User: The target is the bacterial FAD assembly factor SdhE.

Target sequence: MTTEAELNRLKWQCRRGMLELDLFLQNFLEGSYNKLPQKDQGLFAELLSNTDQDLYAWLTGQEEPSNEAFKRMVKLIRQQPKTIF

Starting binder: GEYEPYAEVQVLKRKGKPEAVRVWVPVPVEKNIKAAFKEAIRIGKKLAKKGFKEKIGDDKKIKAEFKLKYKEYDPKTNYVYVQIRYILKEDQ

Predicted complex (target, then binder):
């Protein structure tokens, strides 16, 4: 179970100041993160150390990460309900 | 309270290469919220510059700039939170 301190750190790491990107990351954190195995929870946290430009391009499907673990994580996040509407 | 958040210094990577340092700075509100934000920004700039020098390179040789990404007051914790980034300018 993720501690309250760890969850707070993830919340601020998910806040990028871009509407679509923030919705991808925040929806995943709220809806899916706690259900992940610890290995994948760590991978999500590591994904958040990439720049906003990379994350946006990956989550909107414009590019794929070269890192195979990140590629898998991005697919999981993209499978969330669409952020608009 | 029993929980006190700590400032965190993290490297942000662009295409696998370090491009910036980001710092999340929690500061408790003691006098007023405005004073706490000023203190958080001061701490954040100091830590971001130090982290940049240590993890990326000397900012006297590599141009970088500060950016305030966001600030927030959380009444549940009575803390302000600030994210400062110190970002390479060379690929402008």
């Amino acid at each position: 179970m993720t501690t309250e301190a760890e969850l707070n750190r993830l919340k601020w790491q998910c806040r990028r100041g871009m509407l679509e990107l923030d919705l991808f990351l925040q929806n995943f954190l709220e809806g899916s993160y706690n259900k992940l195995p610890q290995k994948d929870q760590g991978l999500f946290a590591e994904l958040l150390s990439n720049t906003d430009q990379d994350l946006y391009a990956w989550l909107t499907g414009q590019e794929e990460p070269s890192n195979e673990a990140f590629k898998r994580m991005v697919k999981l996040i993209r499978q969330q309900p669409k952020t608009i509407f | 309270g029993e929980y006190e958040p700590y400032a965190e210094v993290q490297v942000l990577k662009r295409k696998g290469k370090p491009e910036a340092v980001r710092v999340w700075v929690p500061v408790p509100v003691e006098k007023n919220i405005k004073a706490a934000f000023k203190e958080a920004i001061r701490i954040g700039k100091k830590l971001a510059k130090k982290g940049f020098k240590e993890k990326i390179g000397d900012d006297k040789k590599i141009k970088a700039e500060f950016k305030l990404k966001y600030k927030e007051y959380d009444p549940k914790t009575n803390y302000v939170y600030v994210q400062i980034r110190y970002i390479l300018k060379e690929d402008q």

None of these binders has been made or tested, so every structure and binding effect is a prediction.

Is swapping the binder's Arg14 to Lys bad news for binding?

Expert: Yes, it's predicted to be bad news. Arg14, on the binder's first strand, lies against target Thr51 and Gln53, hydrogen-bonds to Gln53 and forms a salt bridge with Asp54. With lysine, no reliable bound arrangement emerges. Charge alone seems insufficient, perhaps because lysine lacks arginine's broad, flat hydrogen-bonding group. The starting design remains the running best.

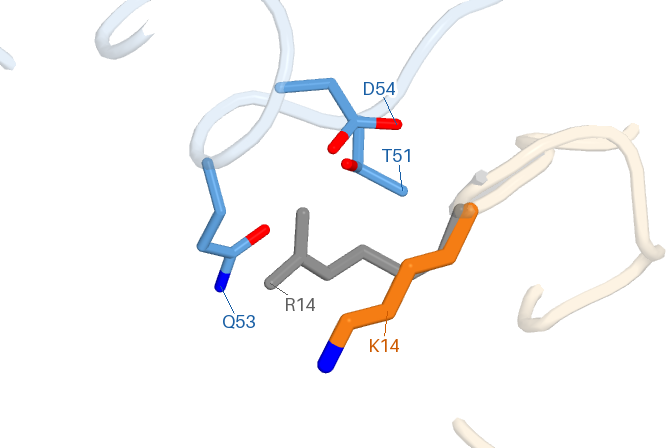
Arg14 to Lys, with the old side chain gray, the new one orange, and target Thr51, Gln53 and Asp54 blue. These views use one predicted model apiece and draw its polar contacts as dashes; the text goes by what most predictions agree on, which may be fewer bonds.

User: Does the Tyr3 to Phe candidate enhance binding to the target?

Expert: No, predicted binding is essentially unaltered, and the swap isn't kept. Tyr3 sits in a binder loop and rests on target Ala5, while phenylalanine only grazes target Asn8. Neither the hydroxyl nor the original contact appears to matter much.

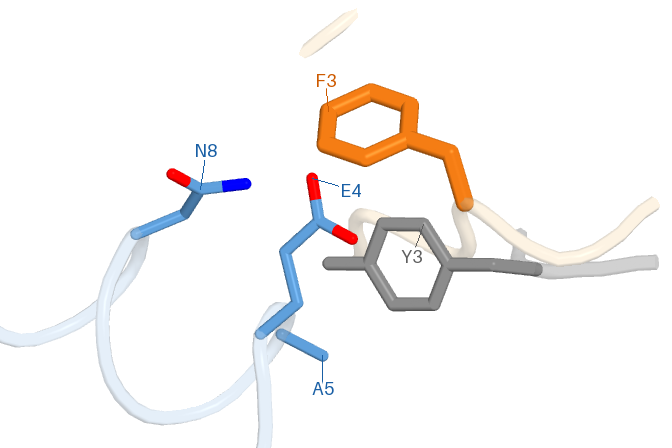
Tyr3 to Phe beside target Glu4, Ala5 and Asn8.

User: Give me a call on Lys13 to Tyr, Arg14 to Leu and Lys15 to Pro together: keep, cut, or indifferent?

Expert: Cut; predicted binding worsens sharply. In the running best, binder Lys13 pairs its backbone with those of target Ser49 and Thr51. Binder Arg14 and Lys15 both form salt bridges with target Asp54, and Lys15 also reaches target Glu63. The candidate can't be placed with confidence. It removes those positive charges, and proline may distort the backbone, but the effects can't be separated.

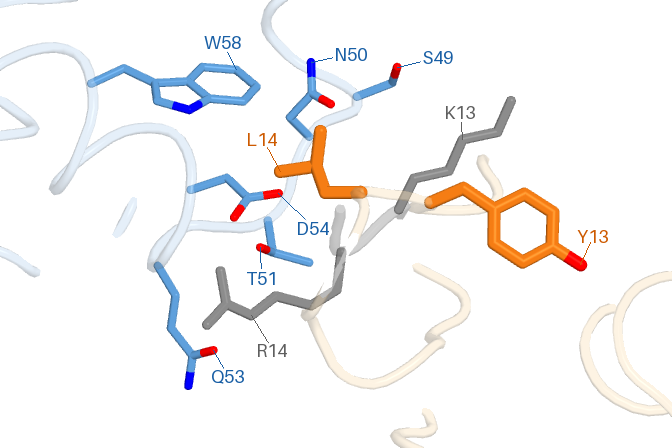
Arg14 to Leu and Lys13 to Tyr, overlaid on the earlier pose near target Ser49, Thr51, Gln53 and Asp54.

User: Rate Tyr6 to Leu, Leu12 to Ser, Val23 to Leu and Trp24 to Thr as positive, negative, or null for affinity.

Expert: Strongly negative, by the prediction. Binder Leu12 leans on target Ser49 and binder Trp24 on target Trp12, whereas Tyr6 and Val23 have little or no contact. The candidate has no dependable docking position. Trading two large nonpolar side chains for small polar ones plausibly strips away useful contact surface.

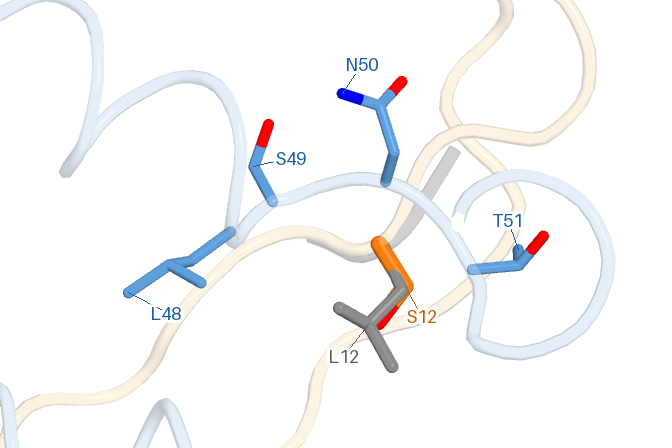
Leu12 to Ser with target Leu48, Ser49, Asn50 and Thr51.

User: Does Tyr70 to Val compromise binding relative to the running best?

Expert: No, it's predicted to roughly match it. Tyr70, on the binder's third strand, lies against target Trp12 and Arg15, while valine just brushes Arg15. The ring looks dispensable, but with nothing gained, tyrosine stays.

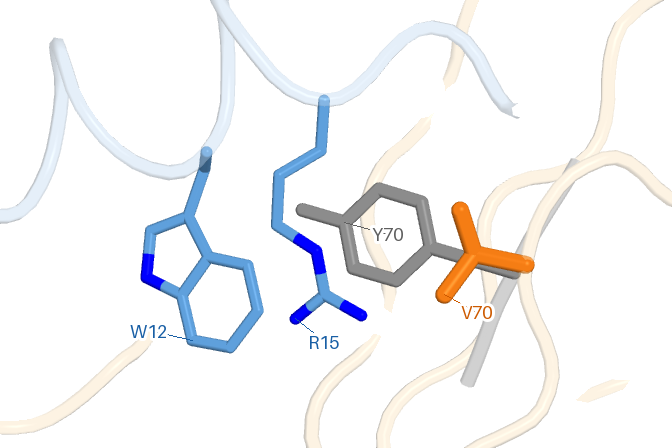
Tyr70 to Val next to target Trp12 and Arg15.

User: Is Arg85 to Gln an upgrade over the running best for binding?

Expert: Yes, it's a predicted upgrade and becomes the running best. Arg85, on the binder's fourth strand, forms a salt bridge with target Asp52 but sits close to the positive target Arg16. Neutral glutamine hydrogen-bonds to Asp52, probably preserving a useful link without the repulsion. Elsewhere, binder Leu12 gains contact with target Asn50 and Thr51, and binder Arg22 loses its hydrogen bond to the backbone of target Leu48.

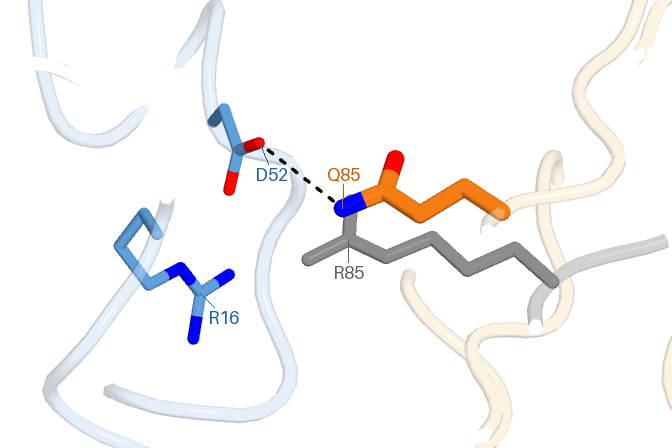
Arg85 to Gln with target Arg16 and Asp52.

User: Is combining Val11 to Thr, Leu12 to Asn and Tyr70 to Glu bad news for binding?

Expert: Yes, very bad news in the prediction. Binder Leu12 now nestles against target Ser49, Asn50 and Thr51, Val11 skims target Ser49, and Tyr70 rests on target Arg15. No trustworthy complex emerges after the swaps. Since position 70 tolerates valine, the more polar first strand is a reasonable suspect, though glutamate could do its own harm.

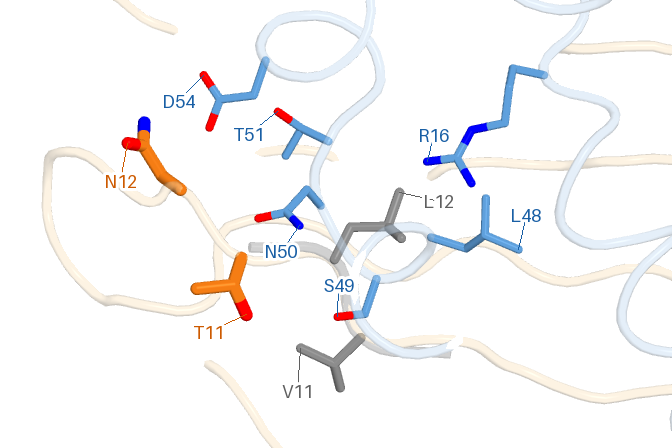
Leu12 to Asn and Val11 to Thr, overlaid on the earlier pose near target Ser49, Asn50 and Thr51.

User: Does the candidate with Gln10 to Ile, Arg22 to Gln, Glu72 to Asp and Gln83 to Asn enhance binding?

Expert: Yes, it enhances predicted binding, and all four swaps enter the running best. Binder position 10 shifts from target Ser49 to Trp12 and Gln13, bringing a nonpolar side chain to the tryptophan. On the second strand, position 22 gives up its contacts with target Gln13, sheds a positive charge near target Arg16 and also settles against Trp12. The shorter Asp72 and Asn83 retain, respectively, a salt bridge with target Arg15 and a hydrogen bond to its backbone. Better coverage of Trp12 and less repulsion may both help, but this candidate singles out neither.

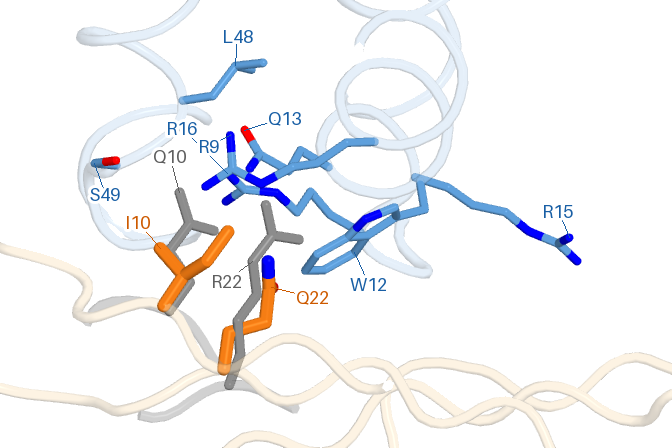
Arg22 to Gln and Gln10 to Ile among target Trp12, Gln13, Arg16 and Ser49.

User: Keep, cut, or indifferent on Glu8 to Lys, Leu12 to Ala and Asn83 to His?

Expert: Cut; computed binding is far worse. Binder Glu8 touches target Arg9 and Trp12 and forms a salt bridge with Arg9, which lysine would likely repel. Alanine offers less surface than Leu12 to target Ser49 through Thr51, and histidine may disturb Asn83's hydrogen bond to the target backbone. These remain guesses, as the candidate's placement is uncertain.

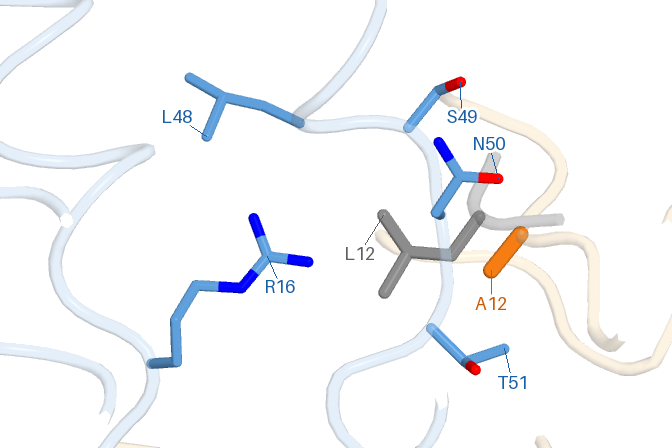
Leu12 to Ala facing target Ser49, Asn50 and Thr51.

User: Rate Val9 to Met, Ala64 to Gly and Glu90 to Lys for affinity: positive, negative, or null?

Expert: Positive, according to the prediction, so the running best takes all three. In the binder, Met9 gains a glancing touch on target Trp12, position 64 has no stable target contact either way, and position 90 loses a faint one with target Gln53. Binder Asp72 also fits less closely against target Arg15, and Asn83 loses its hydrogen bond there. The contacts don't explain this gain.

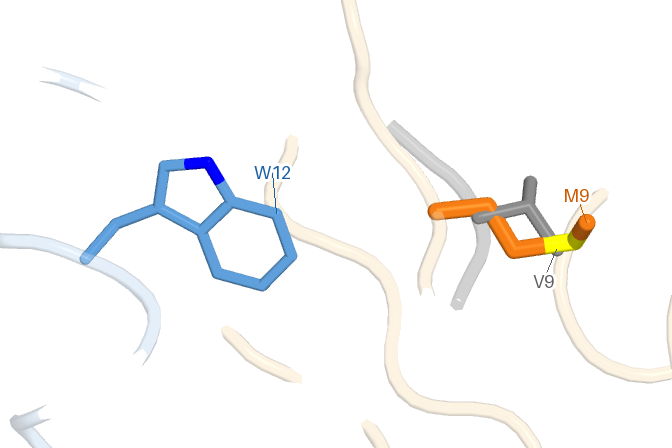
Val9 to Met near target Trp12.

User: Do Arg14 to Leu, Lys15 to Leu, Trp24 to Phe and Tyr70 to His compromise binding?

Expert: Yes, they're predicted to compromise it severely. Binder Leu14 still meets target Thr51, and Leu15's backbone still bonds to target Asp54, but the contacts with target Gln53 and the salt bridges to Asp54 and Glu63 vanish. Binder Asp72 loses its salt bridge too. Phe24 and His70 keep their predecessors' partners, so the lost charge pairs are the likelier cause. New hydrogen bonds from binder Lys69 and Asn83 to the target backbone don't compensate.

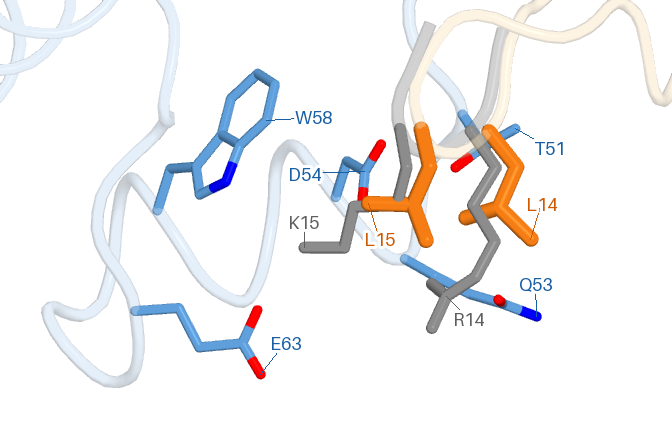
Arg14 to Leu and Lys15 to Leu with target Thr51, Gln53, Asp54 and Glu63.

User: Is Gln22 to Arg an upgrade over the running best?

Expert: No, it's a large predicted downgrade. The restored arginine touches target Gln13 and hydrogen-bonds to its backbone, but leaves target Trp12 and again puts a positive charge near target Arg16. Binder Glu8 loses contact with Trp12 as well. This lone swap shows that glutamine beats arginine here, probably through both ring coverage and reduced repulsion.

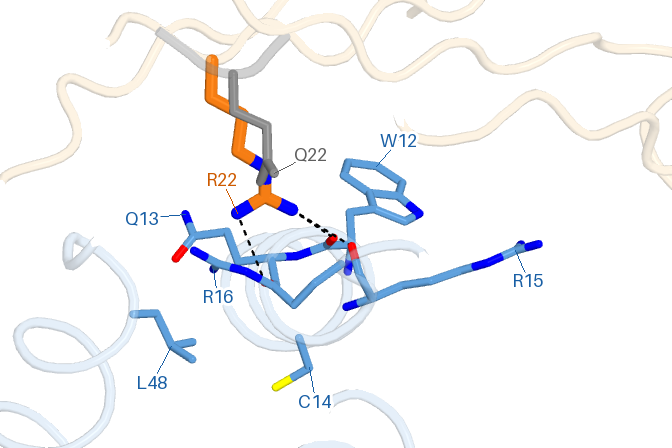
Gln22 to Arg beside target Trp12, Gln13 and Arg16.

User: Are Ile10 to Lys, Lys13 to Arg, Gln22 to Leu and Asp72 to Phe bad news for binding?

Expert: Yes, modelled binding falls a long way. Binder Lys10 abandons target Trp12 and hydrogen-bonds to target Gln13 and Ser49, while Phe72 forfeits the salt bridge with target Arg15. Binder Arg13 preserves the backbone pairing, and Leu22 stays on Trp12. That points toward positions 10 and 72 without isolating either.

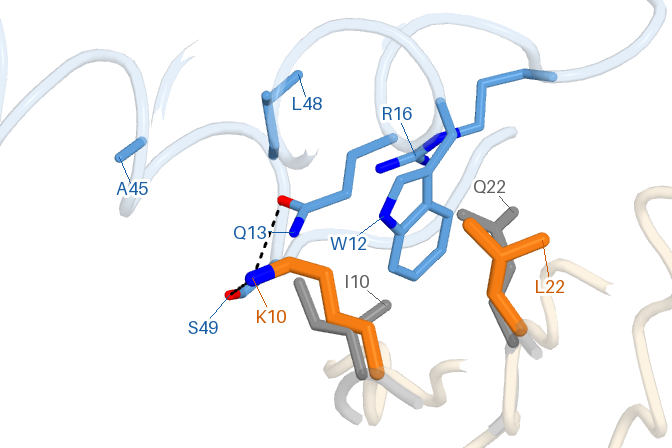
Ile10 to Lys and Gln22 to Leu among target Trp12, Gln13, Leu48 and Ser49.

User: Does the candidate with Glu8 to Phe, Lys15 to His, Asp72 to Asn and Asn83 to Ile enhance binding?

Expert: No, it's expected to reduce binding greatly. Binder Phe8 spreads over target Arg9, Trp12 and Gln13, and Ile83 meets target Arg15. However, binder His15 loses the salt bridges to target Asp54 and Glu63, and Asn72 loses the one to Arg15. Added nonpolar contact apparently can't replace those charge pairs.

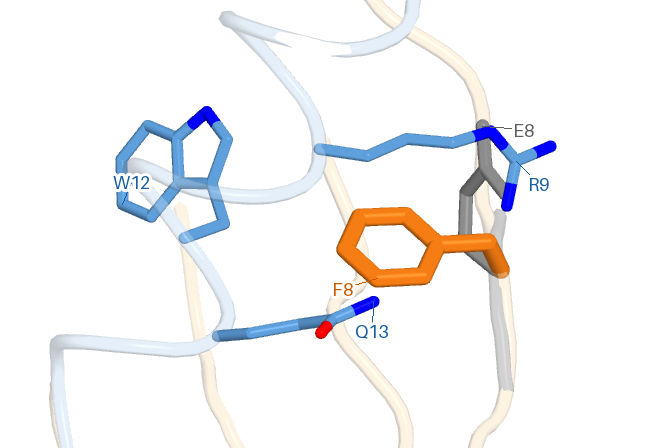
Glu8 to Phe with target Arg9, Trp12 and Gln13.

User: Give me a call on Met9 to Ile, Lys13 to Glu, Asp72 to Gln and Asn83 to Lys: keep, cut, or indifferent?

Expert: Cut; predicted binding is much poorer, with no clear binding geometry. Binder Lys13 engages the target through its backbone, so its contacts say little about reversing the charge. Neutralizing Asp72 while adding Lys83 could make the binder less welcoming to the nearby positive target Arg15.

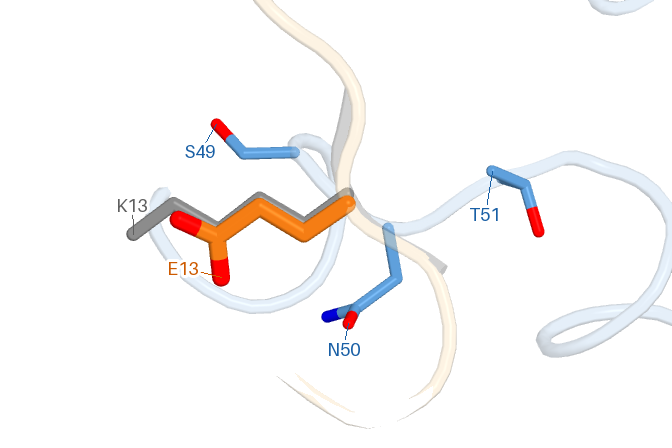
Lys13 to Glu alongside target Ser49, Asn50 and Thr51.

User: Rate Met9 to Phe, Gln22 to Phe, Asp72 to Tyr and Gln85 to Met as positive, negative, or null for affinity.

Expert: Heavily negative, as computed, and the candidate finds no convincing fit. Tyrosine can't reproduce Asp72's salt bridge with target Arg15, nor methionine Gln85's hydrogen bond to target Asp52. The two phenylalanines might also crowd target Trp12, though no single swap can be blamed.

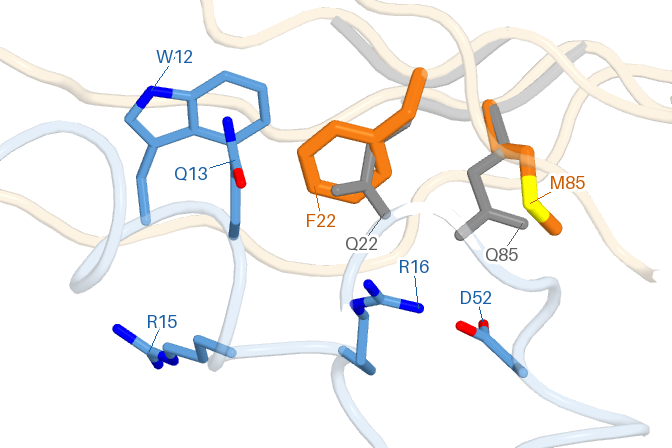
Gln22 to Phe and Gln85 to Met, overlaid on the earlier pose near target Trp12, Arg16 and Asp52.

User: Does Arg14 to Lys compromise binding when made in the current running best?

Expert: Yes, it compromises predicted binding here too. Binder Lys14 keeps the salt bridge with target Asp54 but loses target Thr51 and Gln53. Its neighbour Lys15 also loses its backbone hydrogen bond and close fit to Asp54. This supports the idea that arginine's shape and hydrogen bonding matter beyond its charge.

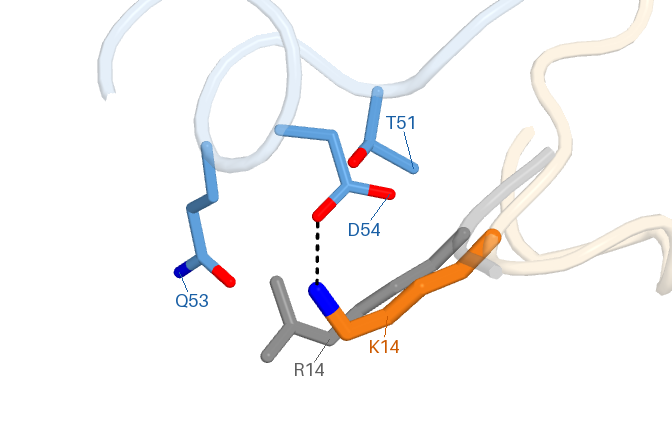
Arg14 to Lys with target Thr51, Gln53 and Asp54.

User: Is Arg14 to Lys together with Gly51 to Lys and Ile87 to Asp an upgrade?

Expert: No, it's a steep predicted downgrade, leaving the binder's position unresolved. Lys14 is already unfavorable alone. Binder Gly51, in the helix, and Ile87, on the fourth strand, make no lasting target contact, so contacts don't explain the larger drop. Those swaps may unsettle the binder's fold, since aspartate generally suits strands poorly.

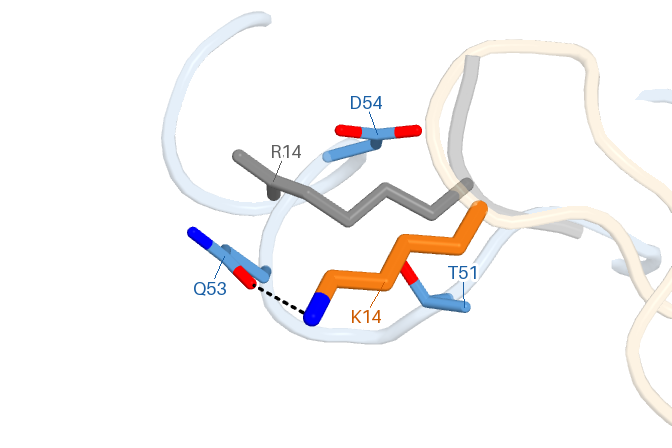
Arg14 to Lys near target Thr51, Gln53 and Asp54.

User: Are Leu12 to Val, Lys13 to Leu and Asn83 to Leu bad news for binding?

Expert: Yes, very bad news for predicted binding, and no well-defined complex appears. Binder Asn83 only skims target Trp12 and Arg15, whereas Leu12 and Lys13 hold the target stretch from Ser49 to Thr51. Valine may be too short to replace leucine there, although the accompanying swaps leave that unproven.

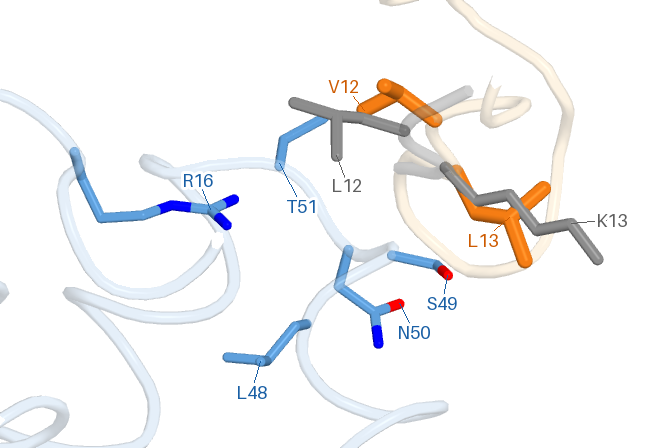
Lys13 to Leu and Leu12 to Val beside target Ser49, Asn50 and Thr51.

User: Which design comes out best overall?

Expert: The one carrying Val9 to Met, Gln10 to Ile, Arg22 to Gln, Ala64 to Gly, Glu72 to Asp, Gln83 to Asn, Arg85 to Gln and Glu90 to Lys. It's predicted to bind far better than the start, with a confidently modelled interface.

Final binder: GEYEPYAEMIVLKRKGKPEAVQVWVPVPVEKNIKAAFKEAIRIGKKLAKKGFKEKIGDDKKIKGEFKLKYKDYDPKTNYVYVNIQYILKKDQ

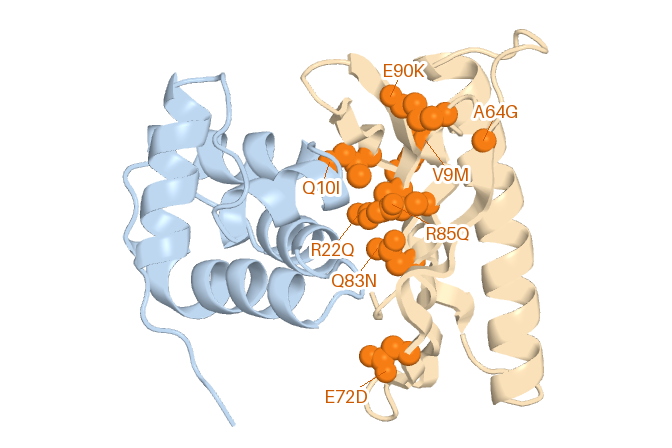
The whole final complex, with the target pale blue, the binder pale orange and side chains that differ from the start as orange spheres.

User: What does this target want from a binder?

Expert: The predictions favor a first strand that pairs its backbone, at position 13, with target Ser49 and Thr51. Beside it, they favor arginine at 14 for target Thr51, Gln53 and Asp54. Leucine at 12 and a positive side chain at 15, facing target Asp54 and Glu63, also look valuable, though both are only changed alongside other swaps.

Around target Trp12, they favor coverage by binder Glu8, nonpolar Ile10, neutral Gln22 and aromatic Trp24. Target Arg15 appears to want an acidic partner at binder position 72, while target Asp52 takes a hydrogen bond from binder Gln85 and a salt bridge from Lys69. Binder positions 3 and 70 each tolerate the single swap tried.

The predictions argue against arginine at binder positions 22 and 85, close to target Arg16, against even the conservative lysine at 14, and against trading the salt bridges at 14, 15 and 72 for nonpolar bulk.